Nanobody variants against PTS ascorbate transporter subunit IIB

The target, PTS ascorbate transporter subunit IIB from the Terrabacteria group: MNKLNILFVCGAGLGSSFAAQMSTEDVLNKLGVEAKLDHVDISSAVSMKPDIIITAENFRSQFEKFSLDSSTDIIYLRNIVSKPEIEEKITPVLTAKGVM

The starting binder, a 125-residue nanobody: QVQLQESGGGLVQPGSSLRLSCAASGFTFSESFMHWVRQAPGKGPEWVSIIDDDGGKANYATSVKGRFSISRDNPSKTLYLQMNSLRPEDSAVYYCARLFAFYDEDDYGDDYDYRGQGTQVTVSS

Here is the predicted structure of the unmutated complex.
Amino acid sequence: MNKLNILFVCGAGLGSSFAAQMSTEDVLNKLGVEAKLDHVDISSAVSMKPDIIITAENFRSQFEKFSLDSSTDIIYLRNIVSKPEIEEKITPVLTAKGVM
Amino acid sequence: QVQLQESGGGLVQPGSSLRLSCAASGFTFSESFMHWVRQAPGKGPEWVSIIDDDGGKANYATSVKGRFSISRDNPSKTLYLQMNSLRPEDSAVYYCARLFAFYDEDDYGDDYDYRGQGTQVTVSS
Repeated sequence: MNKLNILFVCGAGLGSSFAAQMSTEDVLNKLGVEAKLDHVDISSAVSMKPDIIITAENFRSQFEKFSLDSSTDIIYLRNIVSKPEIEEKITPVLTAKGVM
Repeated sequence: QVQLQESGGGLVQPGSSLRLSCAASGFTFSESFMHWVRQAPGKGPEWVSIIDDDGGKANYATSVKGRFSISRDNPSKTLYLQMNSLRPEDSAVYYCARLFAFYDEDDYGDDYDYRGQGTQVTVSS
């Protein structure tokens, strides 16, 4: 089974992207879903055509300037470490992709 | 009000160890992710390490991985950085910071919150 490819674009520094990634790992473990997780800049996230982009709300206007591939879903977080918010927003995406 | 006070720095020889402390007050420490950041003269800030709210997960910059260890004690509201095998390149002022985790469409500010004076680490032969 191919693992989902999830790319994080959160904040100006590595710390915020790692924080979002750490919380997302816990949510995915709870849901029993395997994924490849990495963090990149905006243009790389778009060009790599991942299954999911996870980013913060302050990046919404920047991402809306791109045409995302139809197979790529994007999740905007208000609290980048909130496991309840991550679970709420990622669950319908994972269901639609057939991995849960 | 948020206050962070770093301590434990000093002048040491290469290969030495130091343990930095960060005393926190004015916020719910046990619900916050915490960072260490350092700044050498003439350089911008460099992220060093992050720890989650209960200390279960941590990560490190490549330059310090395997030598530095971040930890926290939530009852005493204290963050730590154990620095082993110190190198001259580690010389910097070290700051602890609370992760700013809340974002909206208007927020383009820094991810870090520097509240203390920092603690100087100097590694010199």

Numbering runs sequentially along each chain and follows no antibody scheme. All structures and outcomes here come from computational prediction and assessment of the interface, not from measurement.

One side of the site is a target helix, whose L14, G15, F18, A19 and M22 form a largely nonpolar surface for binder F33, H35, W47, I50 and N59. Binder K57 makes salt bridges with target E25 and D26. The nanobody's third binding loop, CDR3, covers the other side, reaching target A12 to S16, A56 to R60, and R78 to I80. Each mutant is built on the best design so far, called the template.

1. The A101W mutant's predicted affinity is lower than the template's. Binder A101, in CDR3, shares a backbone hydrogen bond with target I80, whereas the tryptophan mutant cannot be placed reliably. Such closely paired backbones probably leave too little room for an indole ring.

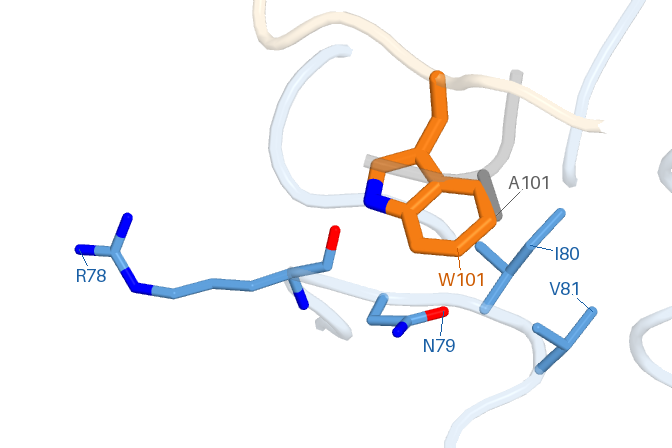
Binder edit A101W beside target R78 to V81, with the old side chain gray, the new one orange and target residues blue. Here and below, any dashes link polar atoms that lie close in one sampled model; the text follows the consensus of the predictions, so the two can differ.

2. Under D104S, computed affinity holds steady. The backbone hydrogen bond from binder D104 to target N58 gives way to glancing contact with target E57, N58 and R78, and binder I50 loses touch with target G15. Neither loss seems costly here, and the template stays unchanged.

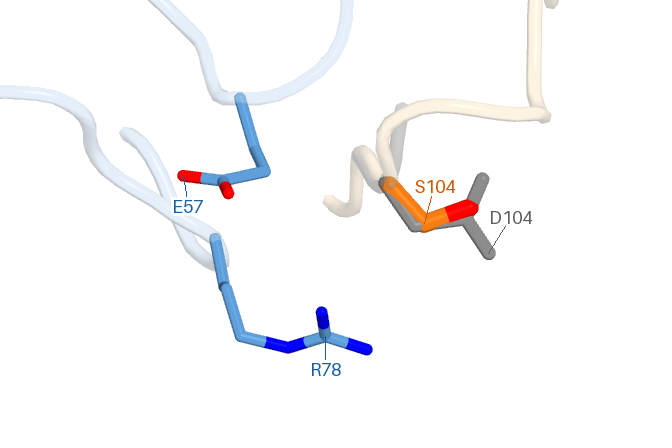
Binder edit D104S with target E57 and R78.

3. The modelled interaction of the Y108S mutant gains strength over the template. Tyrosine and serine alike only graze target N58 from this CDR3 position, so the contacts do not explain the gain. The mutant becomes the template.

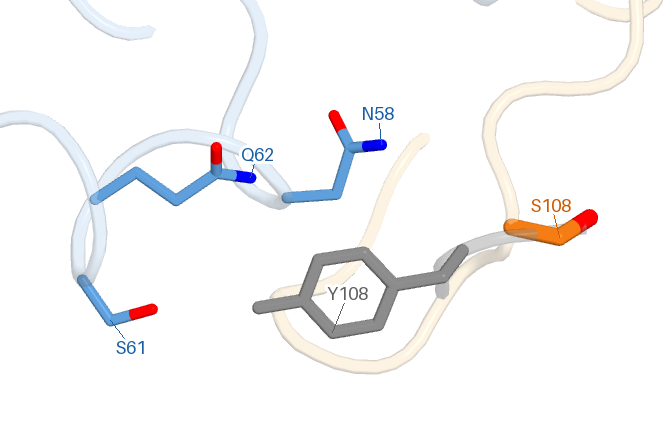
Binder edit Y108S with target N58, S61 and Q62.

4. Swapped into the template, A101P leaves predicted binding about the same. Proline keeps the backbone hydrogen bond to target I80 and also rests against target N79 and V81. Its compact ring apparently fits where tryptophan does not, but the added contact brings no clear benefit, and alanine stays.

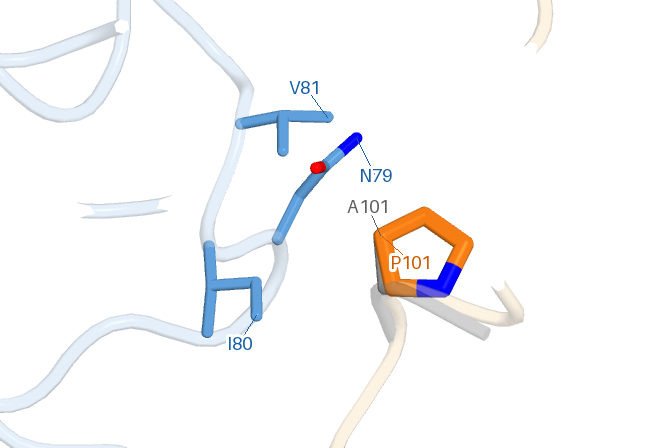
Binder edit A101P with target N79, I80 and V81.

5. Once D111R is made, the binder is expected to grip the target about as tightly as the template does. Binder D111, in CDR3, hydrogen-bonds to target S16 and the backbone of target G13, while arginine finds no lasting partner. Those bonds may yield little net gain, since burying a carboxylate means stripping away its water. The edit is not kept.

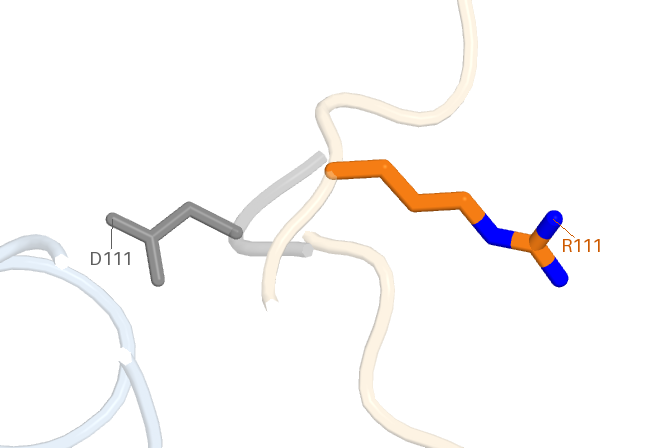
Binder edit D111R, with the old binder laid onto the new pose and no target residue near enough to draw.

6. Compared with the template, the D107L mutant has lower predicted affinity. The backbone of binder D107, in CDR3, hydrogen-bonds to target N58, but leucine makes no persistent contact. A side chain can influence where its backbone lies, so leucine may shift this part of the loop.

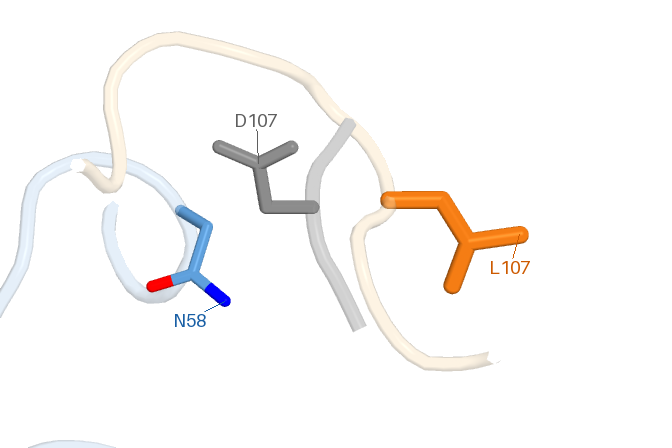
Binder edit D107L with target N58.

7. Under I50Y, computed affinity goes down sharply. Binder I50, in CDR2, sits against target G15 and A19, and with tyrosine the complex has no dependable arrangement. These small target residues let the helix come very close, probably too close to admit a long aromatic side chain.

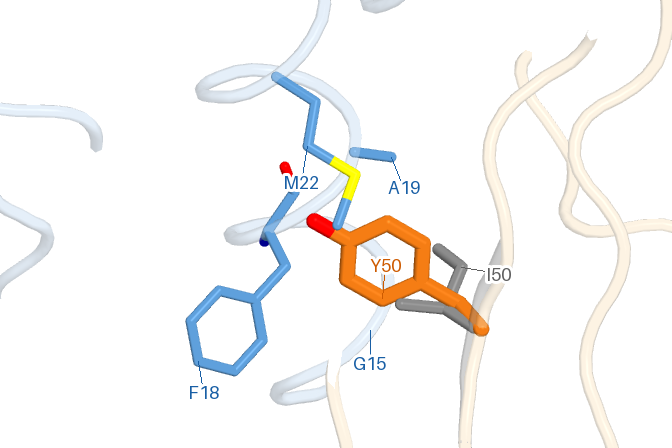
Binder edit I50Y, laid onto the earlier design's pose, with target G15, F18, A19 and M22.

8. The modelled interaction of the D107Y mutant keeps roughly the template's strength. Tyrosine gives up the backbone hydrogen bond to target N58 but leans against that residue instead. Read alongside D107L, this suggests that staying in touch with target N58 matters more than the kind of contact. Aspartate remains in the template.

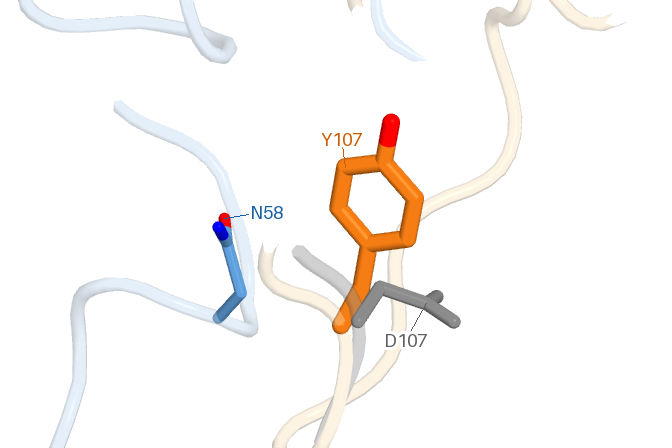
Binder edit D107Y with target N58.

9. Introduced into the template, N59I impairs predicted binding. Binder N59, in CDR2, lies against target F18. Isoleucine keeps that contact and reaches target M22, but binder I50 parts from target G15. The branched, nonpolar replacement may disturb the neighbouring fit by more than its new contact repays.

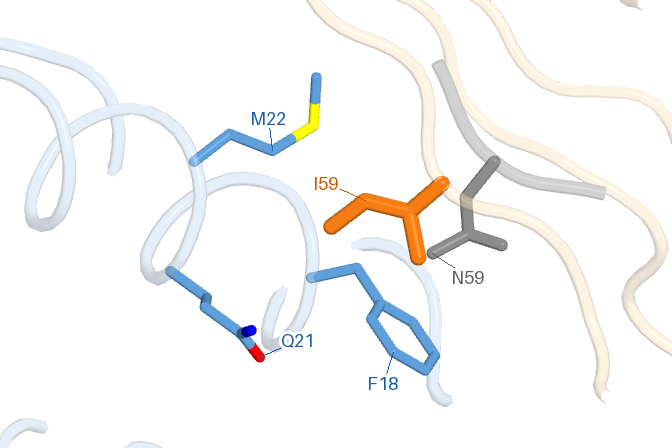
Binder edit N59I with target F18, Q21 and M22.

10. Once Y103L is made, the binder is expected to hold the target far more loosely than the template does. Binder Y103, in CDR3, nestles among target A56, N58 and I80 while its backbone pairs with that of target R78. The leucine mutant has no trustworthy placement, suggesting that a broad ring is needed to span these target segments.

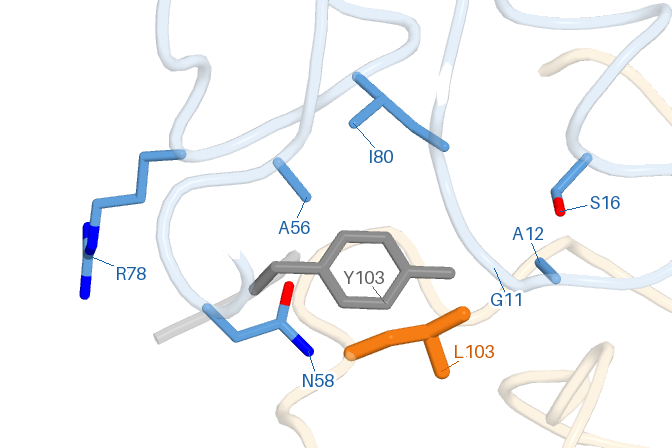
Binder edit Y103L with target G11, A12, S16, A56, N58, R78 and I80.

11. The mutant combining F100R and F102Y has much higher predicted affinity than the template. At CDR3 position 102, tyrosine preserves the ring's contact with target N79 and adds a hydrogen bond to it, plausibly through the hydroxyl. Binder F100 only skims target S16, and R100 only skims target I80. Binder E105 also settles against target R60. The new hydrogen bond is an attractive explanation, but neither edit can be credited alone. Both are carried forward.

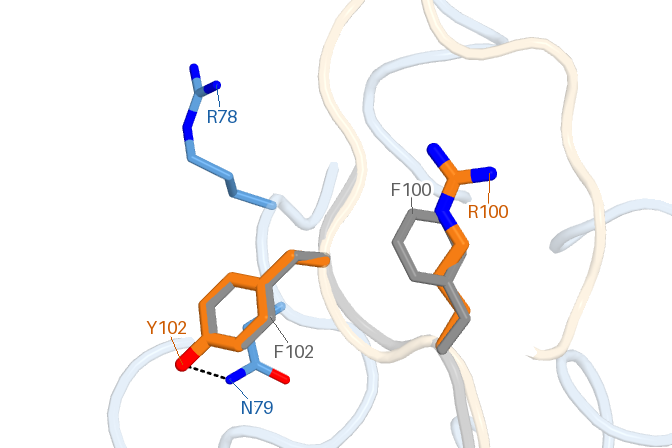
Binder edits F100R and F102Y with target R78 and N79.

12. Under R100L and Y102Q together, computed affinity goes down. Glutamine still touches target N79 but lacks tyrosine's hydrogen bond, and leucine loses arginine's faint contact with target I80. Binder L99 and E105 also lose their packing against target S16 and R60, respectively. The loop may be seated less well, though either edit could be responsible.

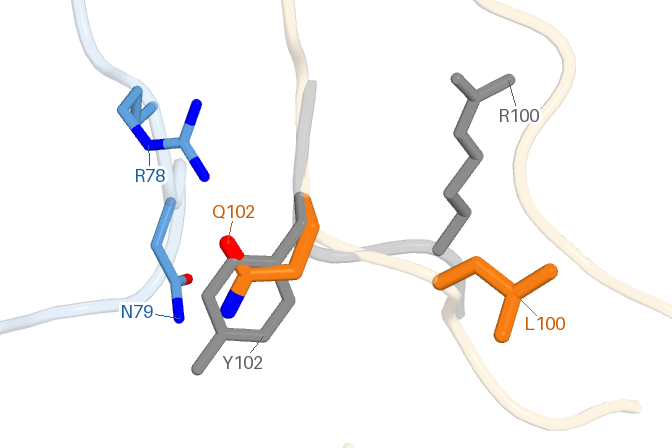
Binder edits R100L and Y102Q with target R78 and N79.

13. The modelled interaction of the N59L mutant loses strength against the template. Like isoleucine, leucine touches target M22 as well as F18. Binder D52 now meets target M22 too, while binder I50 loses it. Both nonpolar replacements thus cost binder I50 a contact, which may be why asparagine fares better.

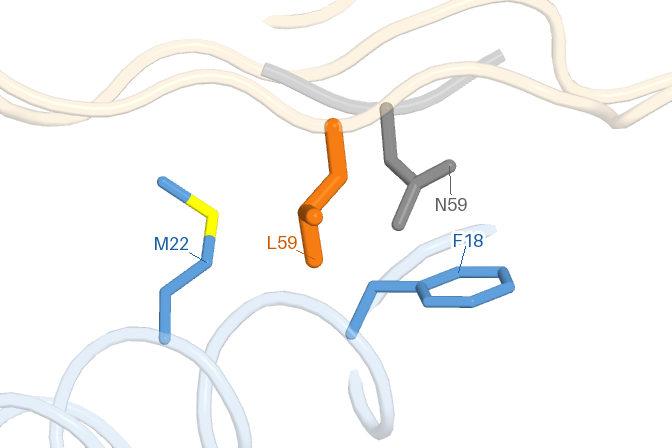
Binder edit N59L with target F18 and M22.

14. Swapped into the template, S108Y boosts predicted binding and is kept. Neither residue contacts the target consistently. Elsewhere, binder Y103 reaches target G11 and binder D111 hydrogen-bonds to the backbone of target S16, while binder G109 loses its backbone bond with target A12. This edit reverses Y108S, yet each is favored in its turn. The effect may be indirect and depend on binder R100 and Y102, but the contacts do not settle that.

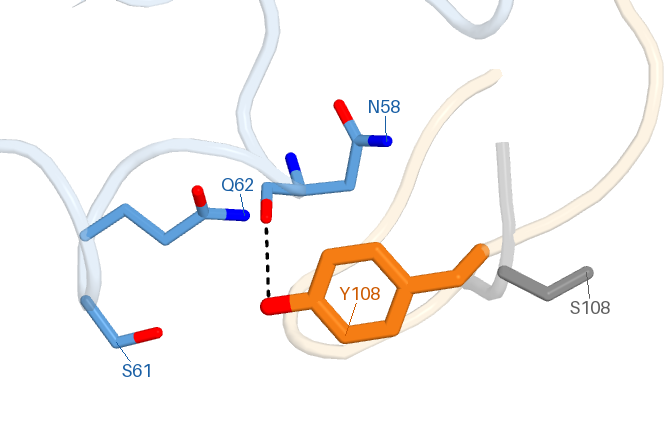
Binder edit S108Y with target N58, S61 and Q62.

15. With D110S in place, the binder's expected grip is about as tight as the template's. Both aspartate and serine merely brush target A12, so this CDR3 charge seems to contribute little. The template keeps aspartate.

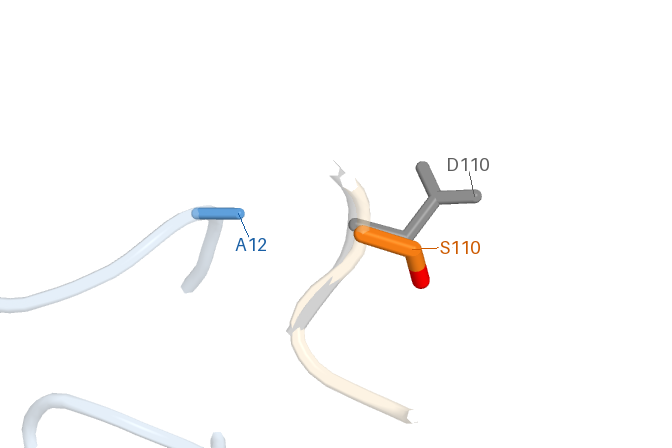
Binder edit D110S with target A12.

16. The L99F mutant's predicted affinity falls below the template's. Binder L99, in CDR3, rests on target S16 and A19, and phenylalanine extends that contact to target I80 and V81. Binder Y102 also reaches target R78. Binder D111, however, trades its hydrogen bonds to the target backbone at G15 and S16 for bonding to that serine's side chain. The larger ring may push the loop into a less favorable position.

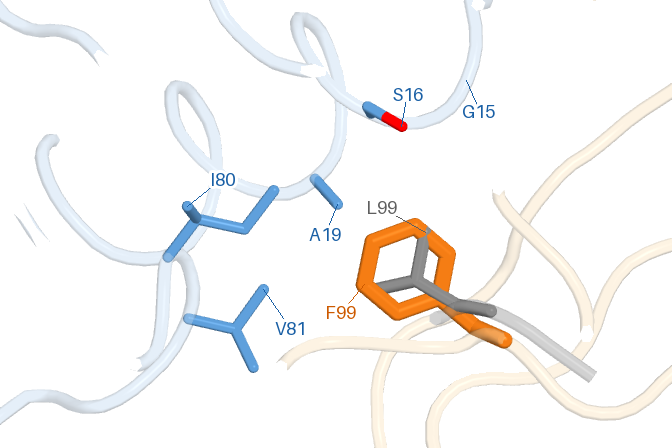
Binder edit L99F with target G15, S16, A19, I80 and V81.

17. Under R100S, computed affinity drops steeply. Arginine only grazes target I80, and serine has no stable contact. Binder L99 loses target A19, while binder D111 exchanges its hydrogen bond to target G15 for bonds to target G13 and S16. Binder D52 also moves away from the like-charged target D26. Direct contacts do not explain so large a loss, so arginine may help shape CDR3. It stays.

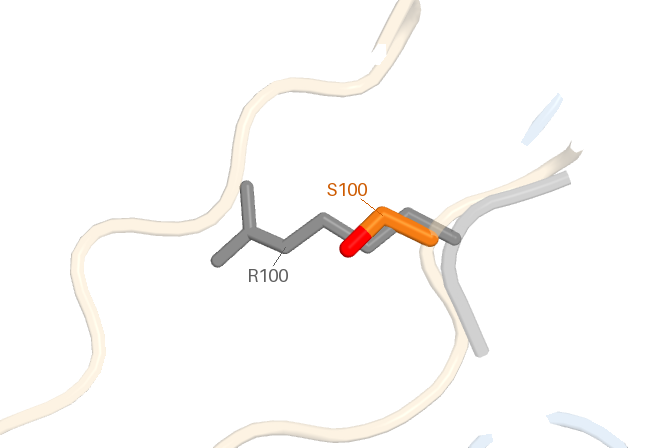
Binder edit R100S, with no target residue near enough to draw.

The best design is mutant 14, which differs from the start only by F100R and F102Y and is predicted to bind far better: QVQLQESGGGLVQPGSSLRLSCAASGFTFSESFMHWVRQAPGKGPEWVSIIDDDGGKANYATSVKGRFSISRDNPSKTLYLQMNSLRPEDSAVYYCARLRAYYDEDDYGDDYDYRGQGTQVTVSS

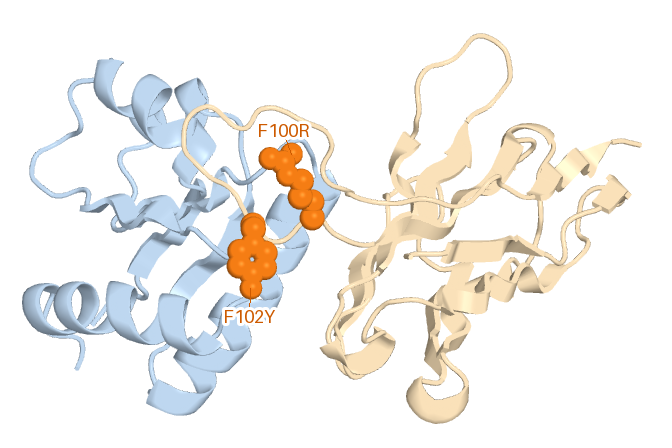
The whole final complex, with the target pale blue, the binder pale orange and the side chains changed by F100R and F102Y as orange spheres.

Against the target helix, the predictions favor a close, largely nonpolar fit, with a moderately sized aliphatic residue at binder I50 and asparagine at binder 59. Binder F33, H35, W47 and the salt-bridging K57 complete this face, though no mutant tests them.

In CDR3, they favor leucine at 99, arginine at 100 despite its scant contact, and a compact residue at 101. Tyrosine suits binder 102, where it can hydrogen-bond to target N79, and binder 103, where it spans target A56, N58 and I80. Binder 107 does best when it stays in touch with target N58, and tyrosine is preferred at binder 108 in this final setting. Binder 104, 110 and 111 tolerate the replacements tried.

The predictions argue against large aromatics at binder 50, 99 and 101, branched nonpolar residues at 59, serine at 100, and leucine at 103 or 107. On this target, extra contact often fails to improve predicted binding, particularly when it unsettles a neighbour.